Mutations in a nanobody designed against the monooxygenase HmoA

An arginine, large and positively charged among prolines and glycines, is the most distinctive residue of this site on the heme-degrading monooxygenase HmoA from Actinomycetes. The binder is a 118-residue nanobody, numbered sequentially, as is the target. All structures and binding outcomes are computed predictions, and none has been tested by experiment.

Target sequence (possibly one domain of the protein): MALEIALIDVVAGQEEAFEAAYREARRQLTAAGALSIRMTRGIETPTRFVLLVEWDSVETHEAFRAGEGFPIWRGLIGPHFANAPHVEHFNDVEG

Starting nanobody: QVQLVESGGGLVQPGGSLRLSCVDSRSLISTGFVNWYRQAPGKERELVAALSLNGYPGYADSVKGRFTISRDNAKNTVYLQMRDLKPEDTAVYYCNLFDEDSYKAYPWGQGTQVTVSS

Structure prediction before any mutation:
Amino acid sequence: MALEIALIDVVAGQEEAFEAAYREARRQLTAAGALSIRMTRGIETPTRFVLLVEWDSVETHEAFRAGEGFPIWRGLIGPHFANAPHVEHFNDVEG
Amino acid sequence: QVQLVESGGGLVQPGGSLRLSCVDSRSLISTGFVNWYRQAPGKERELVAALSLNGYPGYADSVKGRFTISRDNAKNTVYLQMRDLKPEDTAVYYCNLFDEDSYKAYPWGQGTQVTVSS
Repeated sequence: MALEIALIDVVAGQEEAFEAAYREARRQLTAAGALSIRMTRGIETPTRFVLLVEWDSVETHEAFRAGEGFPIWRGLIGPHFANAPHVEHFNDVEG
Repeated sequence: QVQLVESGGGLVQPGGSLRLSCVDSRSLISTGFVNWYRQAPGKERELVAALSLNGYPGYADSVKGRFTISRDNAKNTVYLQMRDLKPEDTAVYYCNLFDEDSYKAYPWGQGTQVTVSS
């Protein structure tokens, strides 16, 4: 499994619109095989959001980006970005 | 100053067709996501179609199979081909470009009115 972390800065004043767009757009991630989805908003910096998505692999996330759901996802949330999101993937550290 | 101009709207009967155009005066459509939105009276603006940089299209469920988005880079134009139009497609249609390099959205234009009535 791979955990996607996307750090998203949203244009000041568009935070609630971004949240609404996310709620509409998240079904595109589910349809593409996302195992879990969590969107979080910064406490210290309320214009900053962190999206956490669990995929079975990085390749599954890459397939989403090349598939039909991605244009809808980006068309809904992308207009609210203040800059390029930072995206990385992580493995669990065994406990 | 970047401007997108929508055109091609009009009055059409149910079952008819229209092709909307979105022209980019600065030839930037090849560098970004191009989206079509619509807004019916008393409703919020909704996404209708989107076209990624690699040319992969996405459509709202309500128009899937009836609308086609395409890009002609030589003419700096994005099209929305609408077929089998229904009264519920009546709205002002807007195009927008999200620039992948600057991550900025273009300002909304005036839009083009589509009216579907018998």

That arginine, R74, lies in a helical stretch of the target that includes P71, I72, G75, L76, G78 and P79. Loops on either side present G67 and E68, and F81 to A84. The nanobody's CDR2 faces the E68 end and its CDR3 the F81 end, while framework residues Y37 and L47 meet the helix between them. Each variant is made from and compared with the parent sequence, the best design up to that point. All mutations are in the nanobody.

(1) G58L is predicted to weaken binding greatly. G58, in CDR2, only grazes the target's E68, P71 and I72, and with leucine there the complex has no reliable model. Glycine probably lets the backbone approach the helix more closely than a side chain would allow, or adopts a conformation that other residues resist. The starting design remains the parent sequence.

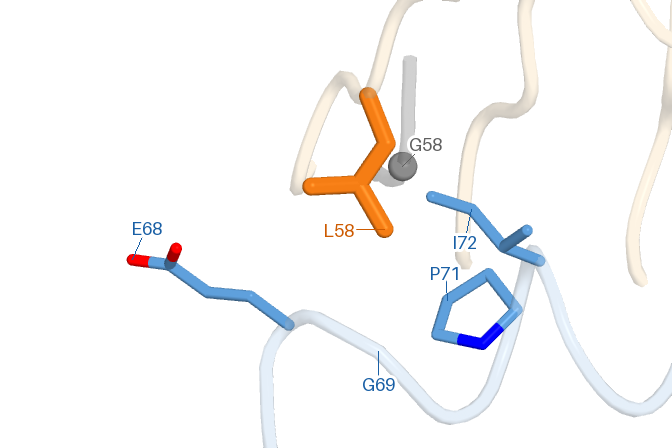
G58L near target residues E68, G69, P71 and I72, with the old side chain in gray, the new one in orange and the target's residues in blue. Only one of the repeated predictions is pictured each time, with dashes for its possible hydrogen bonds; some don't hold up in repeat predictions, and the text doesn't count them.

(2) With A50V, predicted binding comes out weaker than for the parent sequence. The methyl group of A50, in CDR2, rests against the ring of the target's P71, whereas the valine variant cannot be placed with confidence. Valine is also nonpolar, so its extra branched bulk is the likely difficulty. A50 stays.

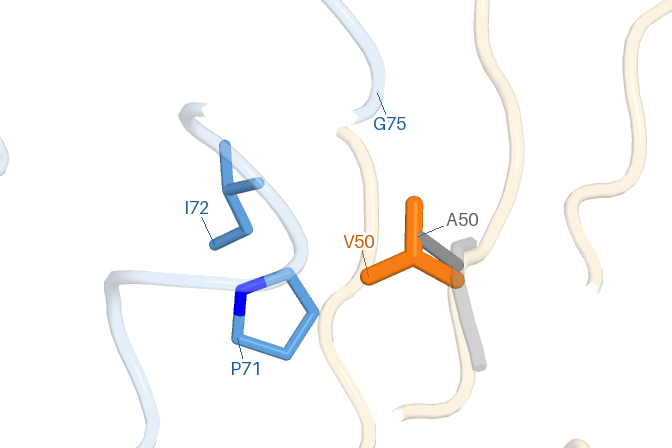
A50V beside target residues P71, I72 and G75.

(3) For binding to the target, G58S is predicted to be highly detrimental. The glycine's light contact with the target's E68, P71 and I72 again gives way to an uncertain complex. Serine is small and polar, yet it fares as poorly as leucine, which suggests that this position needs glycine itself. The mutation is discarded.

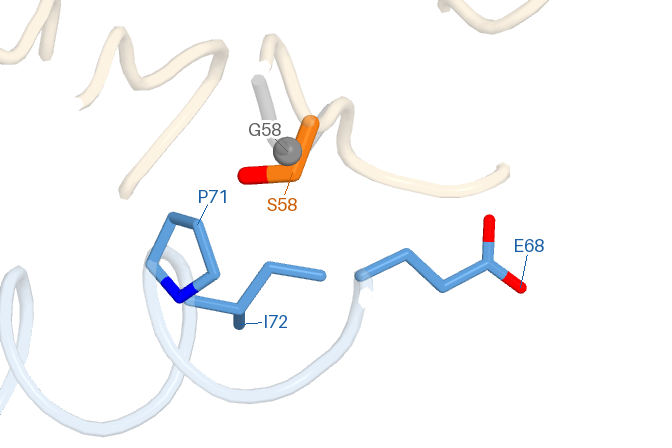
G58S with target residues E68, P71 and I72.

(4) The F33W+Y56V variant's modelled grip on the target is about as tight as before. In CDR1, W33 lies against the target's F70, P71 and R74 just as F33 does, so the larger ring finds no new partner. In CDR2, Y56 sits against the target's G67, E68 and P71, while the shorter V56 only brushes these and A66. Both mutations may be harmless, or their effects may cancel. Neither is kept.

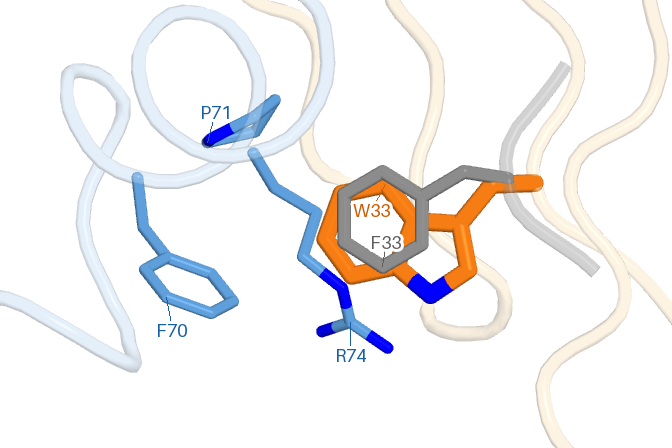
F33W among target residues F70, P71 and R74.

(5) For the Y56R+G58S variant, the interface is predicted to bind far worse. The parent's Y56 covers the target's G67, E68 and P71, with G58 close by, but the variant has no dependable binding mode. An arginine could in principle pair with the acidic E68. However, G58S alone causes a comparable loss, so little can be learned about Y56R. The parent sequence is unchanged.

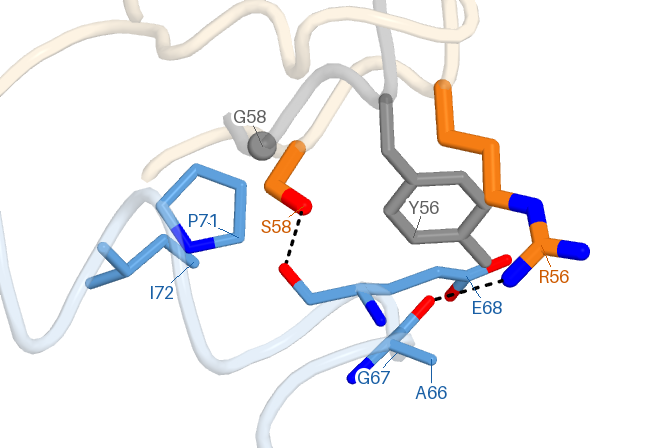
Y56R+G58S with target residues A66, G67, E68, P71 and I72.

(6) Y103K is predicted to weaken binding. Y103, in CDR3, lies across the target's F81, N83, A84 and P85, and the lysine variant yields no trustworthy arrangement. This loop offers no acidic partner at those positions, and the target's R74 is nearby, so a long, positively charged side chain may be poorly accommodated. The mutation is not retained.

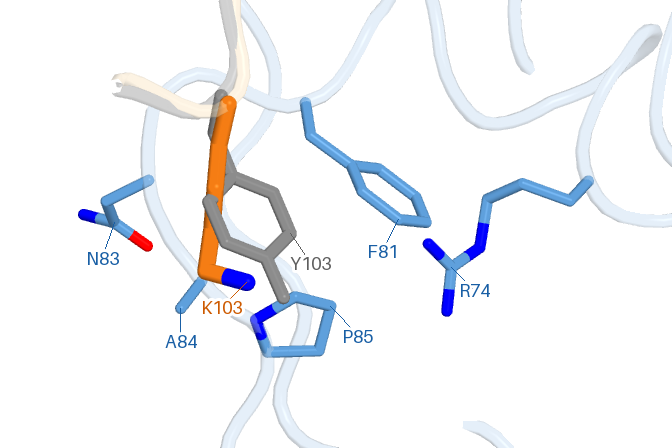
Y103K, laid onto the earlier design's pose, with target residues R74, F81, N83, A84 and P85.

(7) With F33D, computed binding comes out stronger than for the parent sequence. The ring of F33 contacts the target's F70, P71 and R74, whereas D33 forms a salt bridge with R74, which the nanobody's E100 also engages in the starting design. Nearby, the nanobody's S52 gains contact with P71, and its F98 gains R74 while losing P79. A complementary charge appears to be worth more here than aromatic surface, consistent with the lack of gain from the tryptophan-containing variant. This variant becomes the parent sequence.

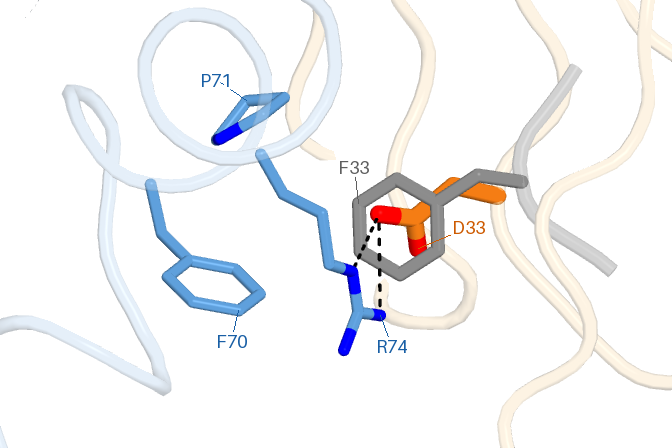
F33D with target residues F70, P71 and R74.

(8) For binding to the target, A50Y+S102Y is predicted to be strongly detrimental. In the parent, A50 meets the target's P71, and S102 in CDR3 just reaches the target's A84. With both tyrosines, the position of the nanobody is uncertain. Crowding at position 50 is plausible, since even valine is unfavorable there, but a contribution from S102Y cannot be excluded. Both mutations are dropped.

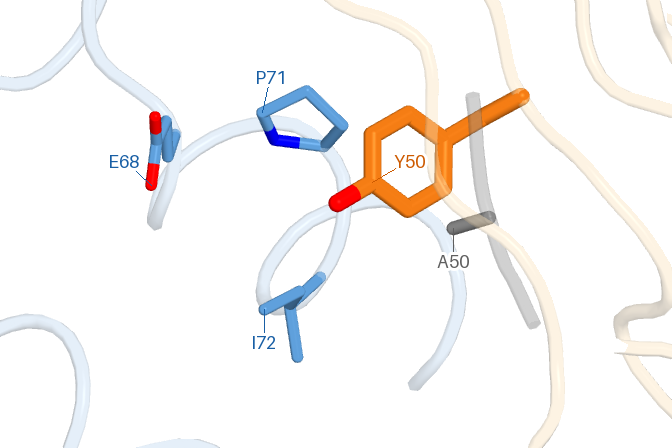
A50Y beside target residues E68, P71 and I72.

(9) The Y56I+A105S variant's grip on the target is predicted to be tighter than before. Y56 in this parent contacts the target's A66, G67 and E68, and I56 keeps only E68. In CDR3, S105 rests on the target's P79 as A105 does. The contacts do not explain the gain, and neither mutation can be credited alone, although position 56 evidently can do without an aromatic ring. Both enter the parent sequence.

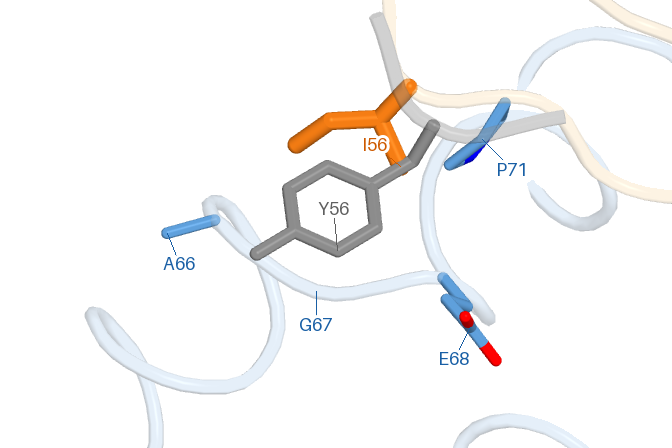
Y56I with target residues A66, G67, E68 and P71.

(10) For the Y103G variant, the modelled interface binds better. Y103 presses on the target's N83, A84 and P85, while G103 only skims G78, F81, N83 and A84. The new interactions arise elsewhere in CDR3: S102 forms a backbone-to-backbone hydrogen bond with the target's A84, and E100 gains a salt bridge with the target's R65, although S105 loses contact with P79. Removing the side chain probably lets CDR3 settle closer to the target, something that the long lysine would not permit. Y103G is carried forward.

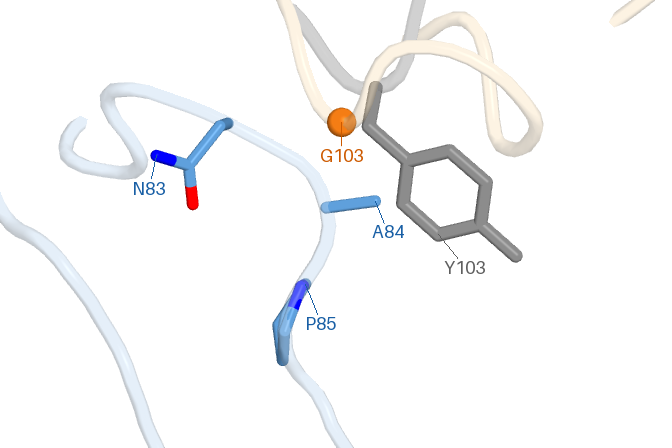
Y103G beside target residues N83, A84 and P85.

(11) T31K+F98I is predicted to weaken binding. Position 31, in CDR1, makes no lasting contact with the target as either threonine or lysine. In CDR3, F98 lies against the target's R74, G78 and F81, and I98 keeps the first two but exchanges F81 for P79. The nanobody's E100 also loses its salt bridge to R65 and its packing against R74. Loss of the aromatic ring is the likelier cause, though it is not tested separately. The parent sequence stands.

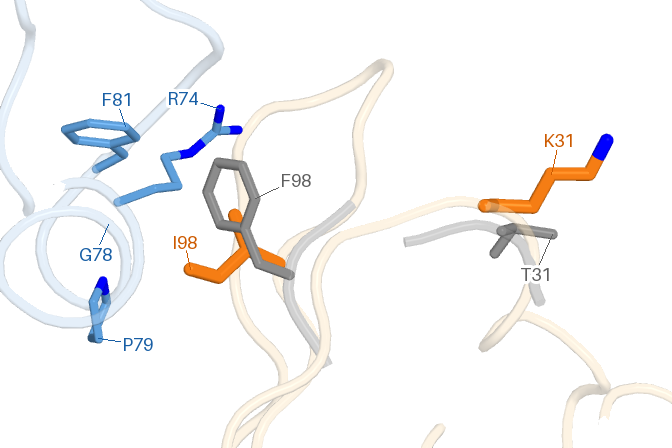
F98I, paired with T31K, and target residues R74, G78, P79 and F81.

(12) With P57S+F98E, predicted binding comes out far weaker than for the parent sequence. P57, in CDR2, lightly touches the target's E68 and P71, and F98 covers R74, G78 and F81, but no confident complex emerges for the variant. Despite the neighboring R74, glutamate may be costly to bury against a glycine and a phenylalanine. Replacing the proline could also loosen CDR2. Neither mutation is adopted.

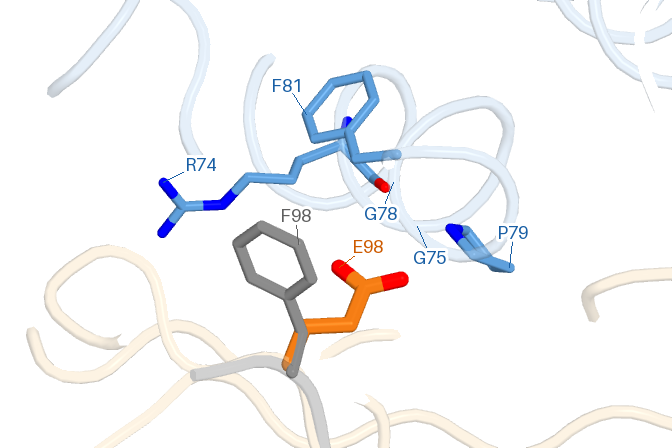
F98E, laid onto the earlier design's pose, with target residues R74, G75, G78, P79 and F81.

(13) For binding to the target, K104R+Y106T is predicted to be beneficial. Both positions are in CDR3. K104 scarcely reaches the target's A82, whereas R104 settles against it, and position 106 has no persistent target contact before or after. Arginine's broad, flat end group may cover the loop better than lysine does, but an indirect effect of Y106T is also possible. The pair joins the parent sequence.

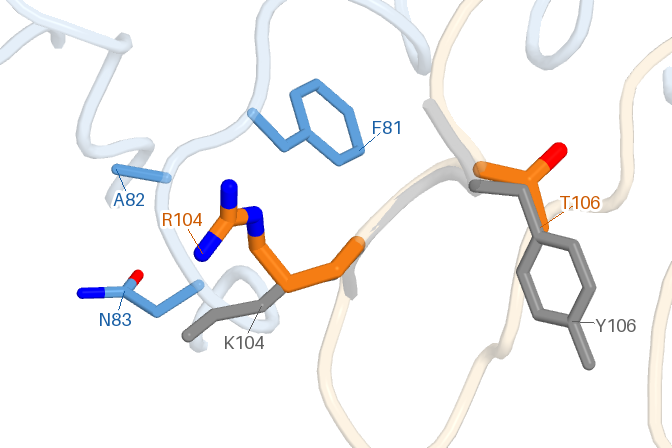
K104R+Y106T with target residues F81, A82 and N83.

(14) The P57A+S102N variant's predicted grip is essentially no tighter or looser than before. A57 grazes the target's E68 and P71 as the proline does, and N102 preserves the hydrogen bond to the target's A84, as is reasonable for a bond between main-chain atoms. The nanobody's W108 gains contact with P79, without evident net benefit. The parent sequence is retained.

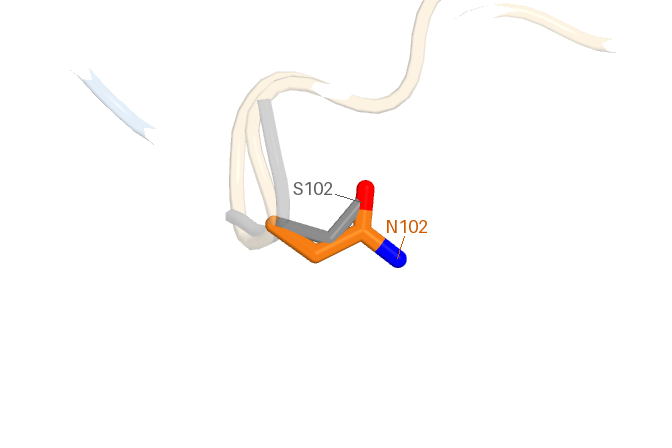
S102N, with no target residue close enough to be drawn.

(15) For the G103L variant, the interface is predicted to bind worse. In place of glycine's faint contacts, L103 lies against the target's A84 and P85. The nanobody's R104 adds contact with N83 and a hydrogen bond to the backbone of F81, and its S52 meets P71. However, S102 loses its backbone hydrogen bond to A84, and E100 no longer packs against R74. As with tyrosine and lysine, a bulky side chain here seems to hold CDR3 out of its best position, and the added contacts do not compensate. G103 stays.

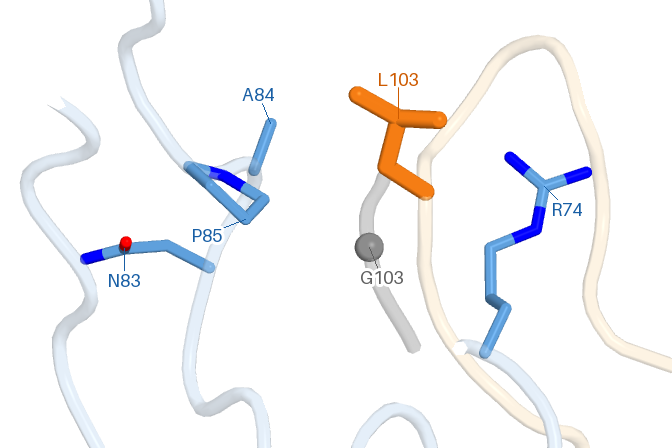
G103L with target residues R74, N83, A84 and P85.

(16) Y59F is predicted to leave binding about the same. This CDR2 residue makes only marginal contact with the target's I72, with or without its hydroxyl group, which therefore appears to contribute little. Y59 is kept.

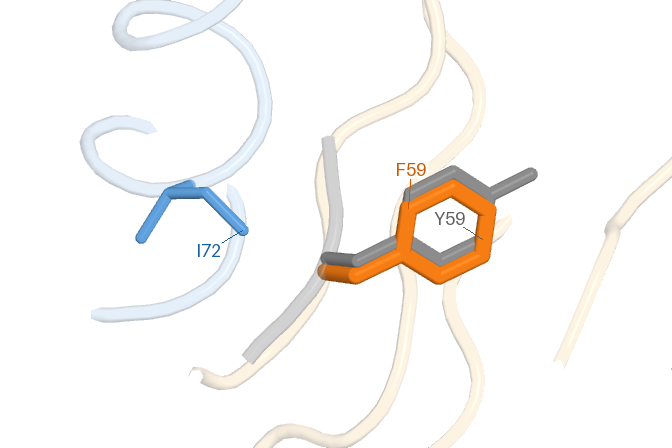
Y59F beside target residue I72.

The best design is variant 13, which carries F33D+Y56I+Y103G+K104R+A105S+Y106T. Its interface is modelled with confidence, and it is predicted to bind far better than the starting nanobody.

Final nanobody: QVQLVESGGGLVQPGGSLRLSCVDSRSLISTGDVNWYRQAPGKERELVAALSLNGIPGYADSVKGRFTISRDNAKNTVYLQMRDLKPEDTAVYYCNLFDEDSGRSTPWGQGTQVTVSS

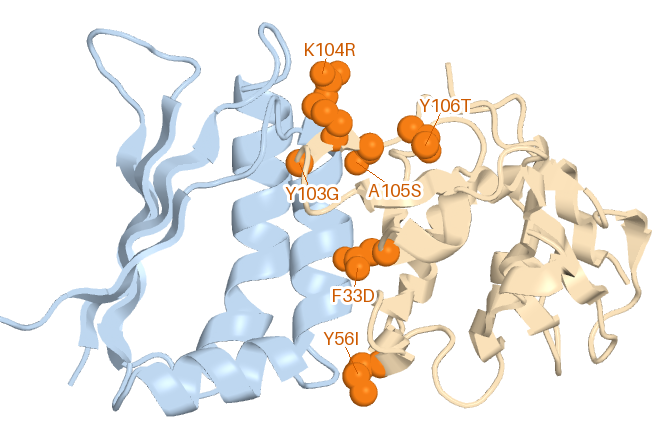
The whole final complex, with the target in pale blue, the nanobody in pale orange and the side chains that differ from the start as orange spheres.

The predictions favor a binder that meets the target's arginines with acidic side chains: D33 and E100 both pair with R74, and E100 also pairs with R65. Along the helix, they favor a close, largely nonpolar fit, with the nanobody's small A50 on P71, L47 on I72, G75 and L76, and Y37 hydrogen-bonded to the backbone of G75. An aromatic residue at position 98 appears to suit the surface formed by R74, G78 and F81, although it is replaced only in double mutants. At the target's F81 to A84 loop, the models prefer glycine at nanobody position 103, which accompanies the backbone hydrogen bond from position 102 to A84. R104 on A82 and I56 on G67 and E68 complete the edges, each adopted as part of a pair. The predictions argue against replacing G58, enlarging A50, placing a bulky side chain at position 103 and, less certainly, putting isoleucine or glutamate at position 98.